The starting design was a 92-residue helical minibinder that lay with its third and fourth helices against the target, a PIN domain nuclease from a Longimicrobium toxin-antitoxin system.

Target sequence: MNRVLLDTHTFLWLTLEDGRLSSAARAMIDAEDTRALVSIVSLWEIGIKSGIGKLDLPDDFDSFVAAELRKRAIAILDLELAHVYRVHALPLHHRDPFDRMLVAQSLAEGIPVVGRDRELDAYGVDRRW

Starting design: MSRREELEEELEEVIEEFEFSEEEAEELRRIAREGDDEGAVLLALAELMLSFAEEARAEDLDEEQEEVVKKHFRQMRKYIYKKIIEFAKELQ

Folding the sequences together gives this model.
Amino acid sequence: MNRVLLDTHTFLWLTLEDGRLSSAARAMIDAEDTRALVSIVSLWEIGIKSGIGKLDLPDDFDSFVAAELRKRAIAILDLELAHVYRVHALPLHHRDPFDRMLVAQSLAEGIPVVGRDRELDAYGVDRRW
Amino acid sequence: MSRREELEEELEEVIEEFEFSEEEAEELRRIAREGDDEGAVLLALAELMLSFAEEARAEDLDEEQEEVVKKHFRQMRKYIYKKIIEFAKELQ
Repeated sequence: MNRVLLDTHTFLWLTLEDGRLSSAARAMIDAEDTRALVSIVSLWEIGIKSGIGKLDLPDDFDSFVAAELRKRAIAILDLELAHVYRVHALPLHHRDPFDRMLVAQSLAEGIPVVGRDRELDAYGVDRRW
Repeated sequence: MSRREELEEELEEVIEEFEFSEEEAEELRRIAREGDDEGAVLLALAELMLSFAEEARAEDLDEEQEEVVKKHFRQMRKYIYKKIIEFAKELQ
């Protein structure tokens, strides 16, 4: 079973059925031997942005997330000690703390990130798009 | 004020605000006072939470939006402190 970590935008484009999700990313996520994960920090970021009106969701945040996670069998990647140690050791390539924790989780767990943002490459993550 | 003293003061405010159980509160106080590795993790998580707050406030928020952000950070802080208790048990 191959695990992949969706970055925040990939999770949103998948769940909102947005055309910005690439064909290759969709195929990787839908592959039969693949388990998609979304980080708890991505869910925090979405909750904040939807709550301040910077992100439109088709339902309230809790209902939307619960329904989409169930519908697509996406698991939440929780915080673990190894993730916290890793994020603290990351170089300061950019300041987005949500992205930094996502990178830390990917590196600590040894799982690829599905995401379009090439700036993550600076951290040495296995980024796929 | 030292980093540890700042952490200890924040912790008492957290315990009072978030209605942690007596057992949870006692464990958090122990970590702040005695936890070498656990204390470093707590500090790193506190710094991470400050980073999240700074990023959210870069959005040029009005008063209503500020209250939404505060509510979300309250929930995130409670989650983080529960994880710290869990991590402390793993380190023992």

Binder helix 3 ran past target V84, Y85, H88, P97 and F98. Helix 4 stretched from target I52 across W44 to the loop at D78–E80 and on to L81. All structures and binding effects described here were computed, and none was measured in a laboratory.

Step 1 introduced F52W, Q65N, Y79L and I80L into the binder. F52 had rested on target W44, P97 and F98, and Q65 had hydrogen-bonded to the target's I52 backbone. Y79 and I80 both touched target W44, with Y79 also bonding to target D78. Predicted binding was much weaker, and no reliable pose emerged. Losing the tyrosine's ring and hydroxyl may have contributed.

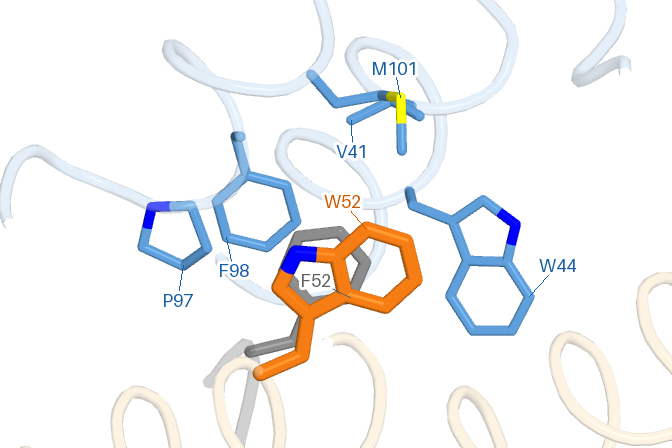
F52W near target W44, P97 and F98, with the old side chain gray, the new one orange and target residues blue. Each close-up shows one of several predicted models, with close polar atoms joined by dashes; a bond that most other predictions lack is treated as absent in the text.

Step 2 combined A46L, H72I, I80M and L91A. A46 had no lasting contact, H72 lay on target G47 and I48 and bonded to the G47 backbone, I80 touched target W44, and L91 touched target L81. The predicted effect was strongly positive, and this became the working design. I72 covered the same residues without the hydrogen bond, M80 also reached target L79, A91 only grazed the surface, and L46 made no steady contact. Binder L48 and S51 gained target F98. Isoleucine plausibly suited the nonpolar G47/I48 patch, though no mutation could be credited alone.

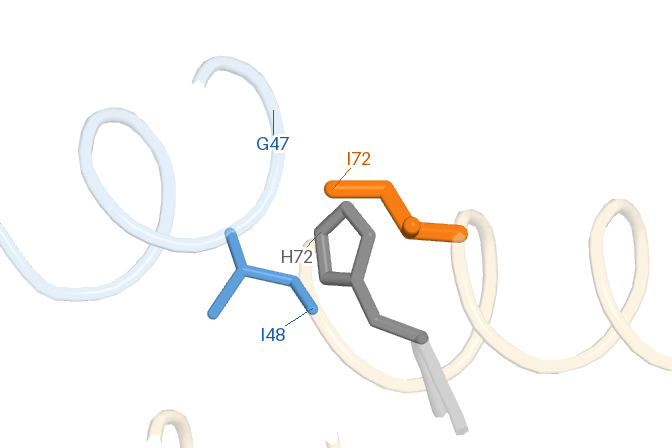
H72I beside target G47 and I48.

Step 3 made V14A and A40H, at two positions without regular target contact. The modelled interaction got much weaker. Neither new residue engaged the target, but binder L48 and S51 lost target F98. The contacts did not explain why, although a smaller residue at 14 might have loosened the binder's own fold.

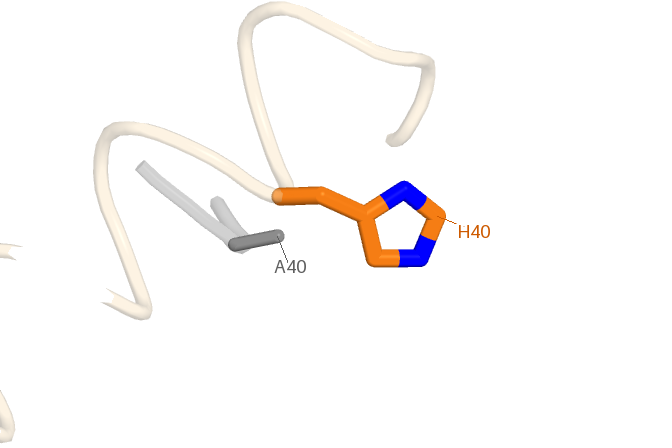
A40H, with no target residue near enough to draw.

In step 4 the mutations were L48A, F52W, E55K and Y79F. L48 had touched target F98, F52 sat among target V41, W44, E45, I48 and F98, and E55 lay on target I48 and K49. Y79 had bonded to target D78 and the L79 backbone. The set was predicted to be strongly deleterious. The pose shifted, W52 moved to target R95–P97, A48 and K55 lost contact, and F79 kept only target W44. Tryptophan may have been too large for the phenylalanine's site, and F79 had no hydroxyl to bond with.

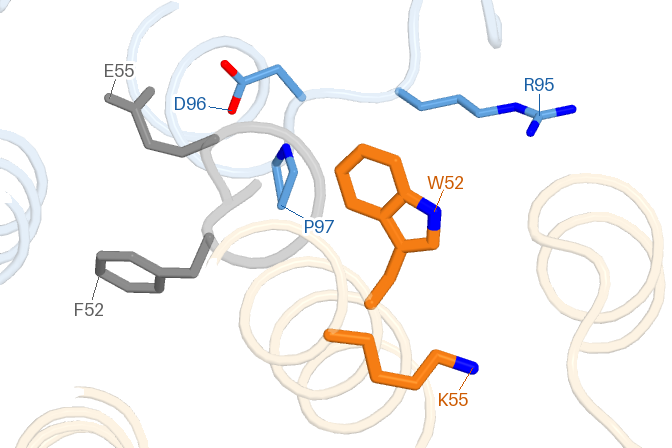
F52W and E55K with target R95, D96 and P97, the old binder overlaid.

Step 5 paired A56I with K83Q. A56 had brushed target I48 and I52, while K83 bonded to the target's L79 backbone. Predicted binding was weaker. The new residues kept those same interactions, though binder F52 lost target V41. Removing a positive charge near target D78 and E80 was one possible cause.

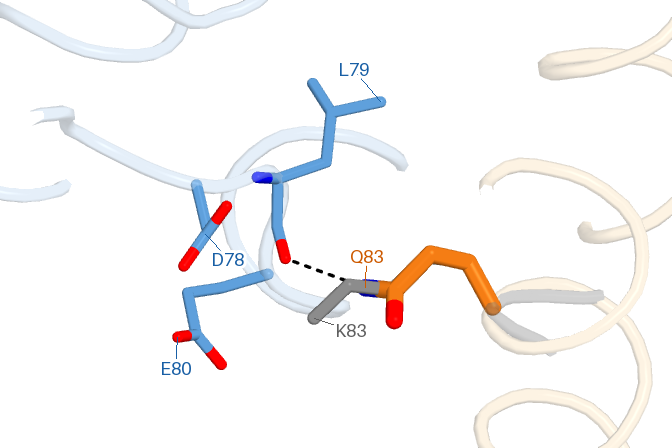
K83Q beside target D78, L79 and E80.

Step 6 tested L45V and F87L. L45 had leaned on target V84, and F87 had covered target L79, E80, L81 and V84. The predicted effect was negative. V45 lost contact and L87 held only target E80 and L81, suggesting that the smaller side chains left this largely hydrophobic patch underfilled.

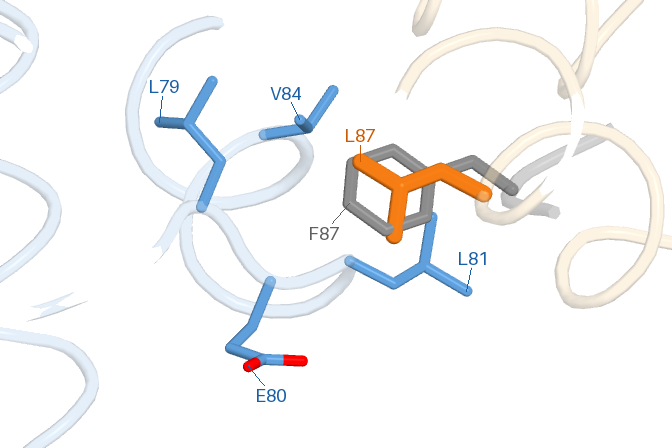
F87L with target L79, E80, L81 and V84.

L45Q and S51Y made up step 7, replacing the leucine on target V84 and a serine against target P97 and F98. The modelled interaction became far weaker, with no dependable placement of the binder. A polar amide may have fitted poorly against valine, or tyrosine may have crowded the serine's space.

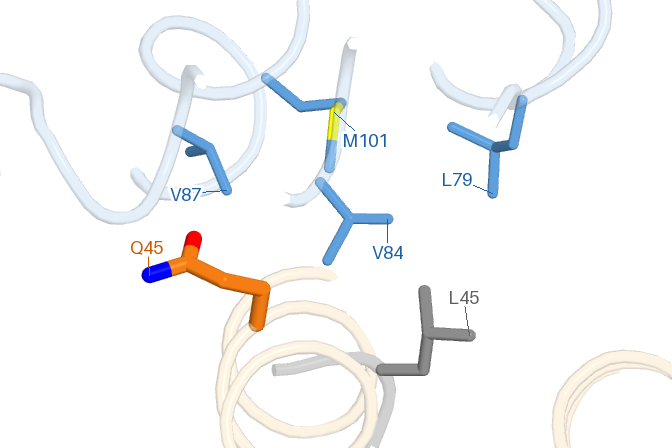
L45Q overlaid near target L79, V84, V87 and M101.

Step 8 brought G39D, E47I, Q65E and I72R. G39 and E47 had no steady contacts, Q65 bonded to the target's I52 backbone, and I72 covered target G47 and I48. Predicted binding was much weaker, and the pose was uncertain. A charged arginine on that nonpolar patch was one plausible cause among several.

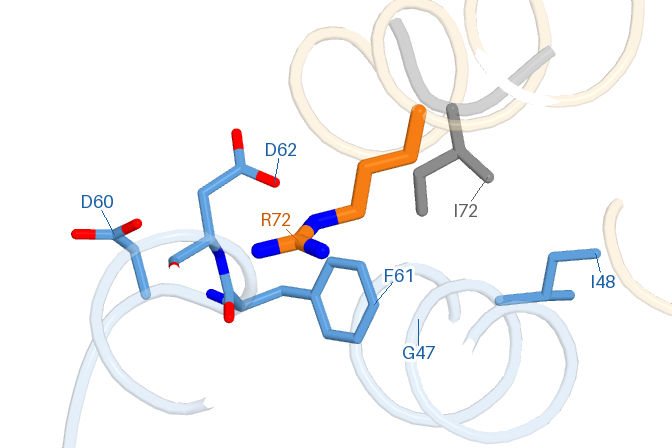
I72R overlaid near target G47, I48 and D62.

In step 9, K71Y and Q75V replaced a lysine salt-bridged to target D62 and a glutamine that skimmed the same residue. The pair was predicted to be neutral and was not kept. Y71 lay against target D62 and hydrogen-bonded to it, perhaps making up for the salt bridge, while V75 just reached target W44.

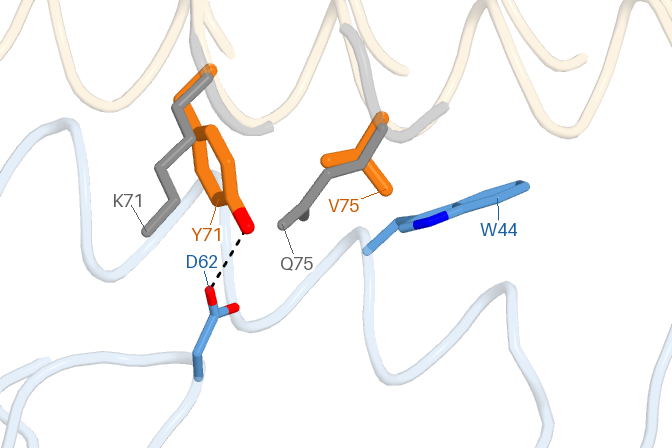
K71Y and Q75V with target W44 and D62.

Step 10 applied F52Y, L61M, Q75E and Y79M. F52 had occupied the site by target W44 and F98, L61 touched target I52, Q75 grazed target D62, and Y79 bonded to target D78 and L79. The predicted effect was strongly negative, leaving no trustworthy pose. Methionine could not reproduce the tyrosine's hydrogen bonds, and E75 may have repelled target D62.

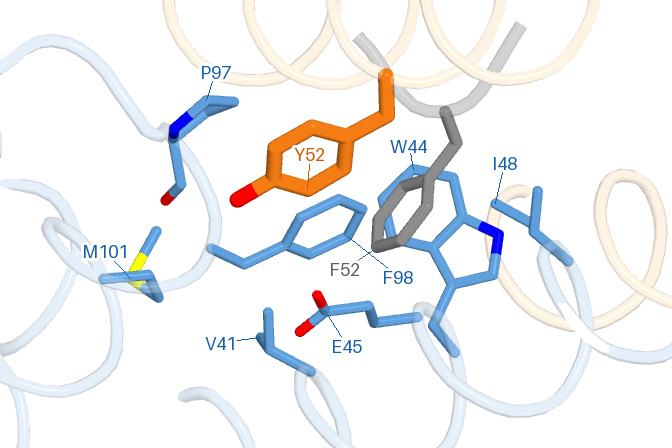
F52Y among target V41, W44, E45, I48 and F98.

Step 11 comprised K71F, M80I, F87P and A91D. K71 had paired with target D62, M80 touched target W44 and L79, F87 covered the patch around target L81, and A91 sat at its edge. The modelled interaction got weaker. F71 lost contact, I80 kept only target W44, and P87 and D91 hardly reached the surface. Proline removed the aromatic ring and probably disturbed helix 4, where binder K83 lost its hydrogen bond.

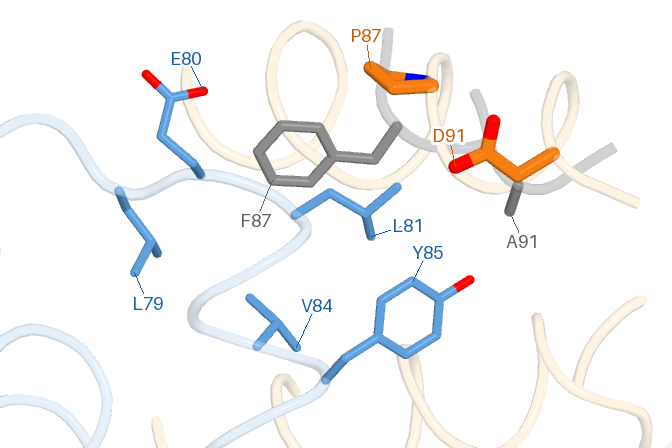
F87P and A91D near target L81, V84 and Y85.

For step 12 the mutations were V69M, M76K, F87A and A91Q. V69 had brushed target I52, M76 rested on target W44, F87 spanned target L79–L81 and V84, and A91 made only glancing contact. They were predicted to be strongly deleterious. In a shifted pose, M69 reached target I48 and I52 and K76 formed a salt bridge with target D78, while A87 and Q91 had no stable partners. The new contacts apparently could not replace the lost hydrophobic packing.

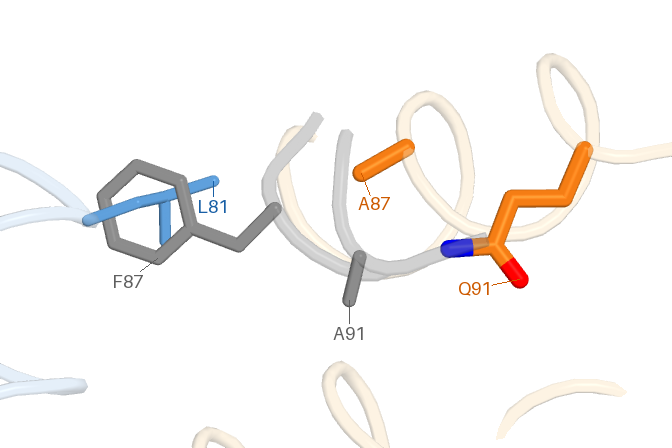
F87A and A91Q near target L81, the old binder overlaid.

Step 13 made V41S, Y79F, M80N and K83M. Binder V41 had touched target L81, M80 lay on target W44 and L79, and Y79 and K83 both bonded to the target's D78–L79 stretch. Predicted binding was far weaker, and the binder could not be placed with confidence. The set removed hydrogen-bonding groups and made two nonpolar contacts polar, either of which might have been costly.

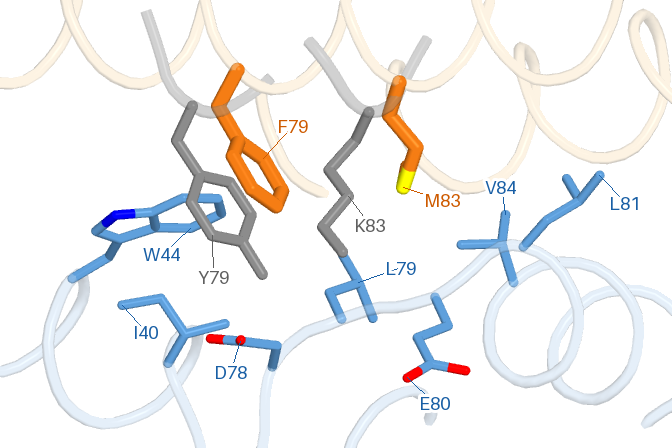
Y79F and K83M near target W44, D78, L79 and E80.

Step 14 joined E10A, at a position without steady contact, to M80I, at the methionine on target W44 and L79. Predicted binding was essentially unchanged, and the working design stayed. I80 touched only target W44, which suggested that methionine's extra reach had not been the main gain in step 2.

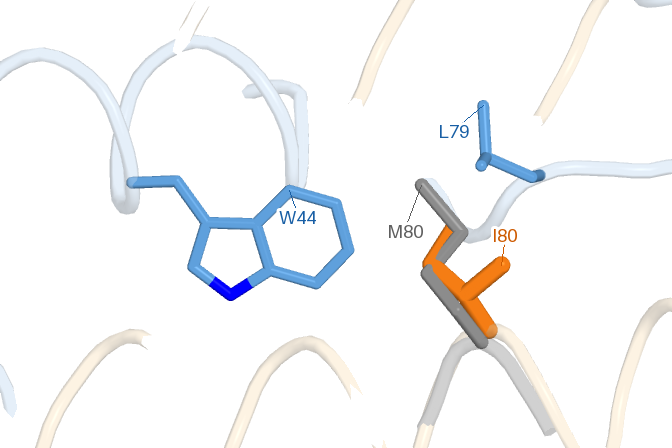
M80I beside target W44 and L79.

Step 15 introduced L45G, F52M, A56N and Y79N. L45 had touched target V84, F52 and Y79 both pressed on target W44, and A56 skimmed target I48 and I52. The predicted effect was strongly negative, with no credible pose. Two aromatic rings and a leucine were gone, probably taking much of the packing, and glycine may have destabilized helix 3.

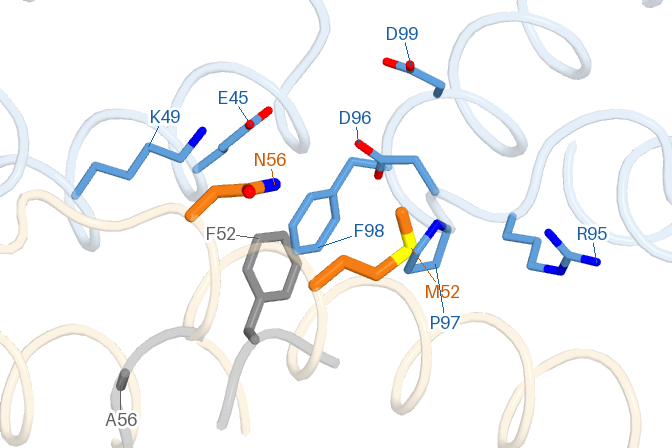
F52M and A56N overlaid near target E45, K49, P97 and F98.

L48F, S51M, F73M and F87R formed step 16. L48 and S51 had shared target F98, F73 grazed target I48, and F87 covered the target's L81/V84 patch. The modelled interaction got much weaker. F48 now touched target V41, P97 and M101, M51 kept only target P97, M73 lost contact, and R87 held only target L81. The bulkier helix 3 residues may have displaced binder F52, which lost two partners, and arginine seemed a poor substitute for the ring at 87.

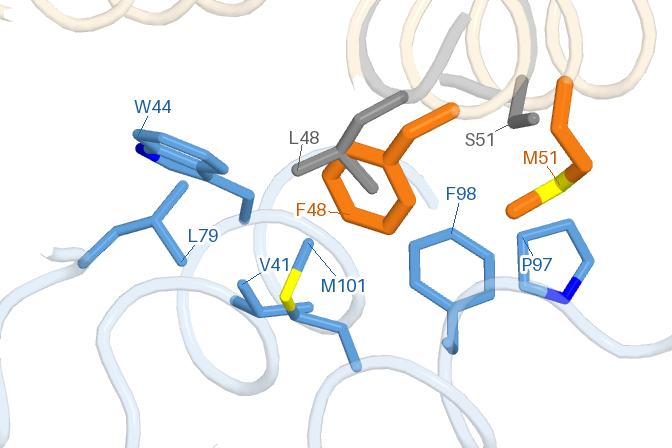
L48F and S51M with target V41, P97, F98 and M101.

Step 17 tried L61E, Q75F, Y79W and F87M. L61 had touched target I52, Q75 lay near target D62, and Y79 and F87 sat at either end of the target's D78–E80 loop. The combination was predicted to be highly deleterious and gave no convincing pose. Tryptophan probably could not match the tyrosine's bonding geometry, and glutamate was an unlikely partner for target I52.

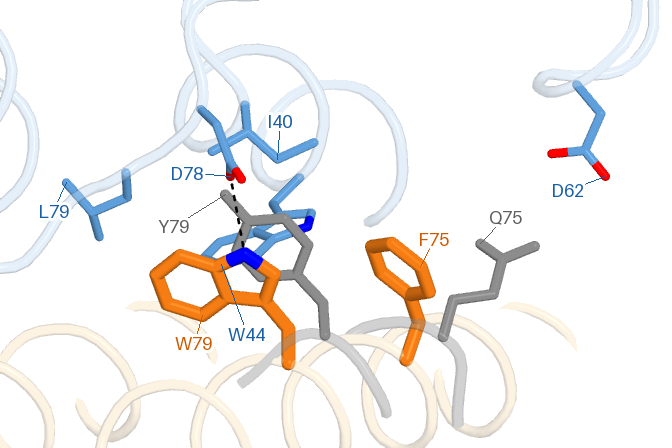
Y79W and Q75F near target W44, D62, D78 and L79.

Step 18 paired D37L with A44V. D37 had no persistent contact, and A44 only just reached target V84. Predicted binding was stronger, and both mutations entered the working design. V44 packed against target V84, V87 and H88, L37 brushed target L81, and binder V41 moved from target L81 onto V84 and Y85. Valine's two extra methyl groups likely filled a gap, although its effect was not separated from that of D37L.

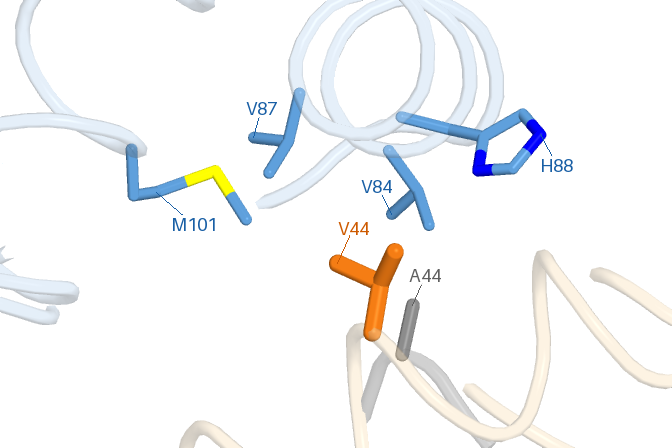
A44V among target V84, V87, H88 and M101.

Step 19 combined F52R, E55M, Q65S and K71Y. F52 had filled its site by target W44, E55 lay on target I48 and K49, Q65 grazed target G51–G53, and K71 paired with target D62. The modelled interaction became far weaker. R52 formed a salt bridge with target E45 but lost target V41 and W44. S65 touched target I52, while M55 and Y71 made no lasting contact. The new charge pair apparently did not repay the lost packing.

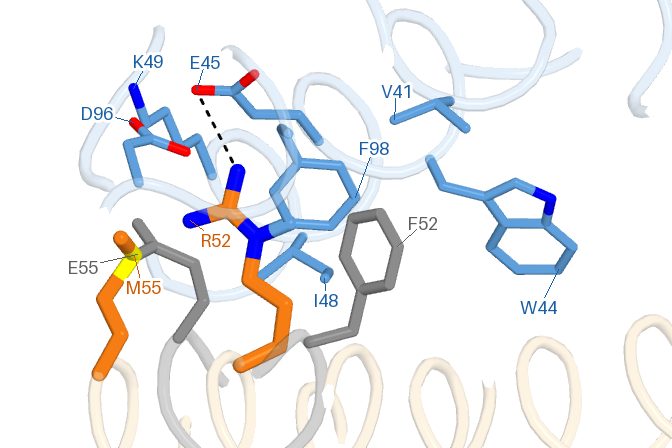
F52R and E55M with target W44, E45, I48 and K49.

The best design came from step 18 and carried D37L, A44V, A46L, H72I, I80M and L91A. Its interface was modelled with confidence, and its predicted binding was much stronger than at the start.

Final design: MSRREELEEELEEVIEEFEFSEEEAEELRRIAREGDLEGAVLLVLLELMLSFAEEARAEDLDEEQEEVVKKIFRQMRKYMYKKIIEFAKEAQ

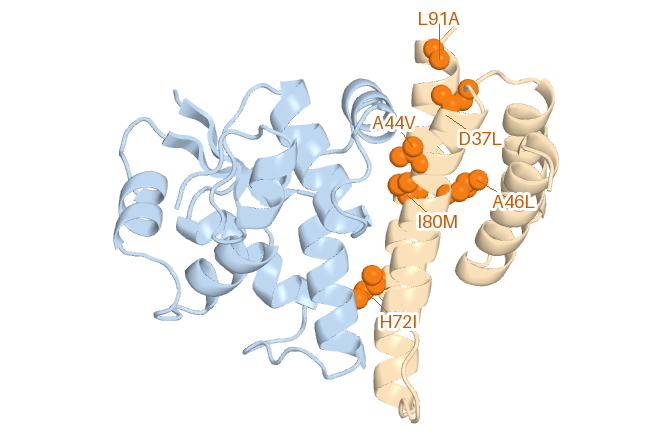
The final complex, with the target pale blue, the binder pale orange and the mutated side chains as orange spheres.

The predictions favored a mostly hydrophobic face built around three binder aromatics: F52 between target W44, I48 and F98, Y79 on target W44 with hydrogen bonds to D78 and L79, and F87 over target L81 and V84. Every variant that replaced one had weaker predicted binding, though always alongside other mutations.

Around them, the predictions favored aliphatic binder residues: V41, V44 and L45 on the target's V84–H88 helix, L48 with a small S51 against target F98, L61 on target I52, and I72 on target G47 and I48. Binder M76 and either methionine or isoleucine at 80 suited target W44. Among polar contacts, they favored keeping K83 by the target's acidic loop, and accepted lysine or, in one setting, tyrosine at 71 opposite target D62. They argued against shrinking the main packing residues, adding bulk at binder positions 48, 51 and 52, putting proline or glycine into the contact helices, and trading hydrophobic packing for a salt bridge.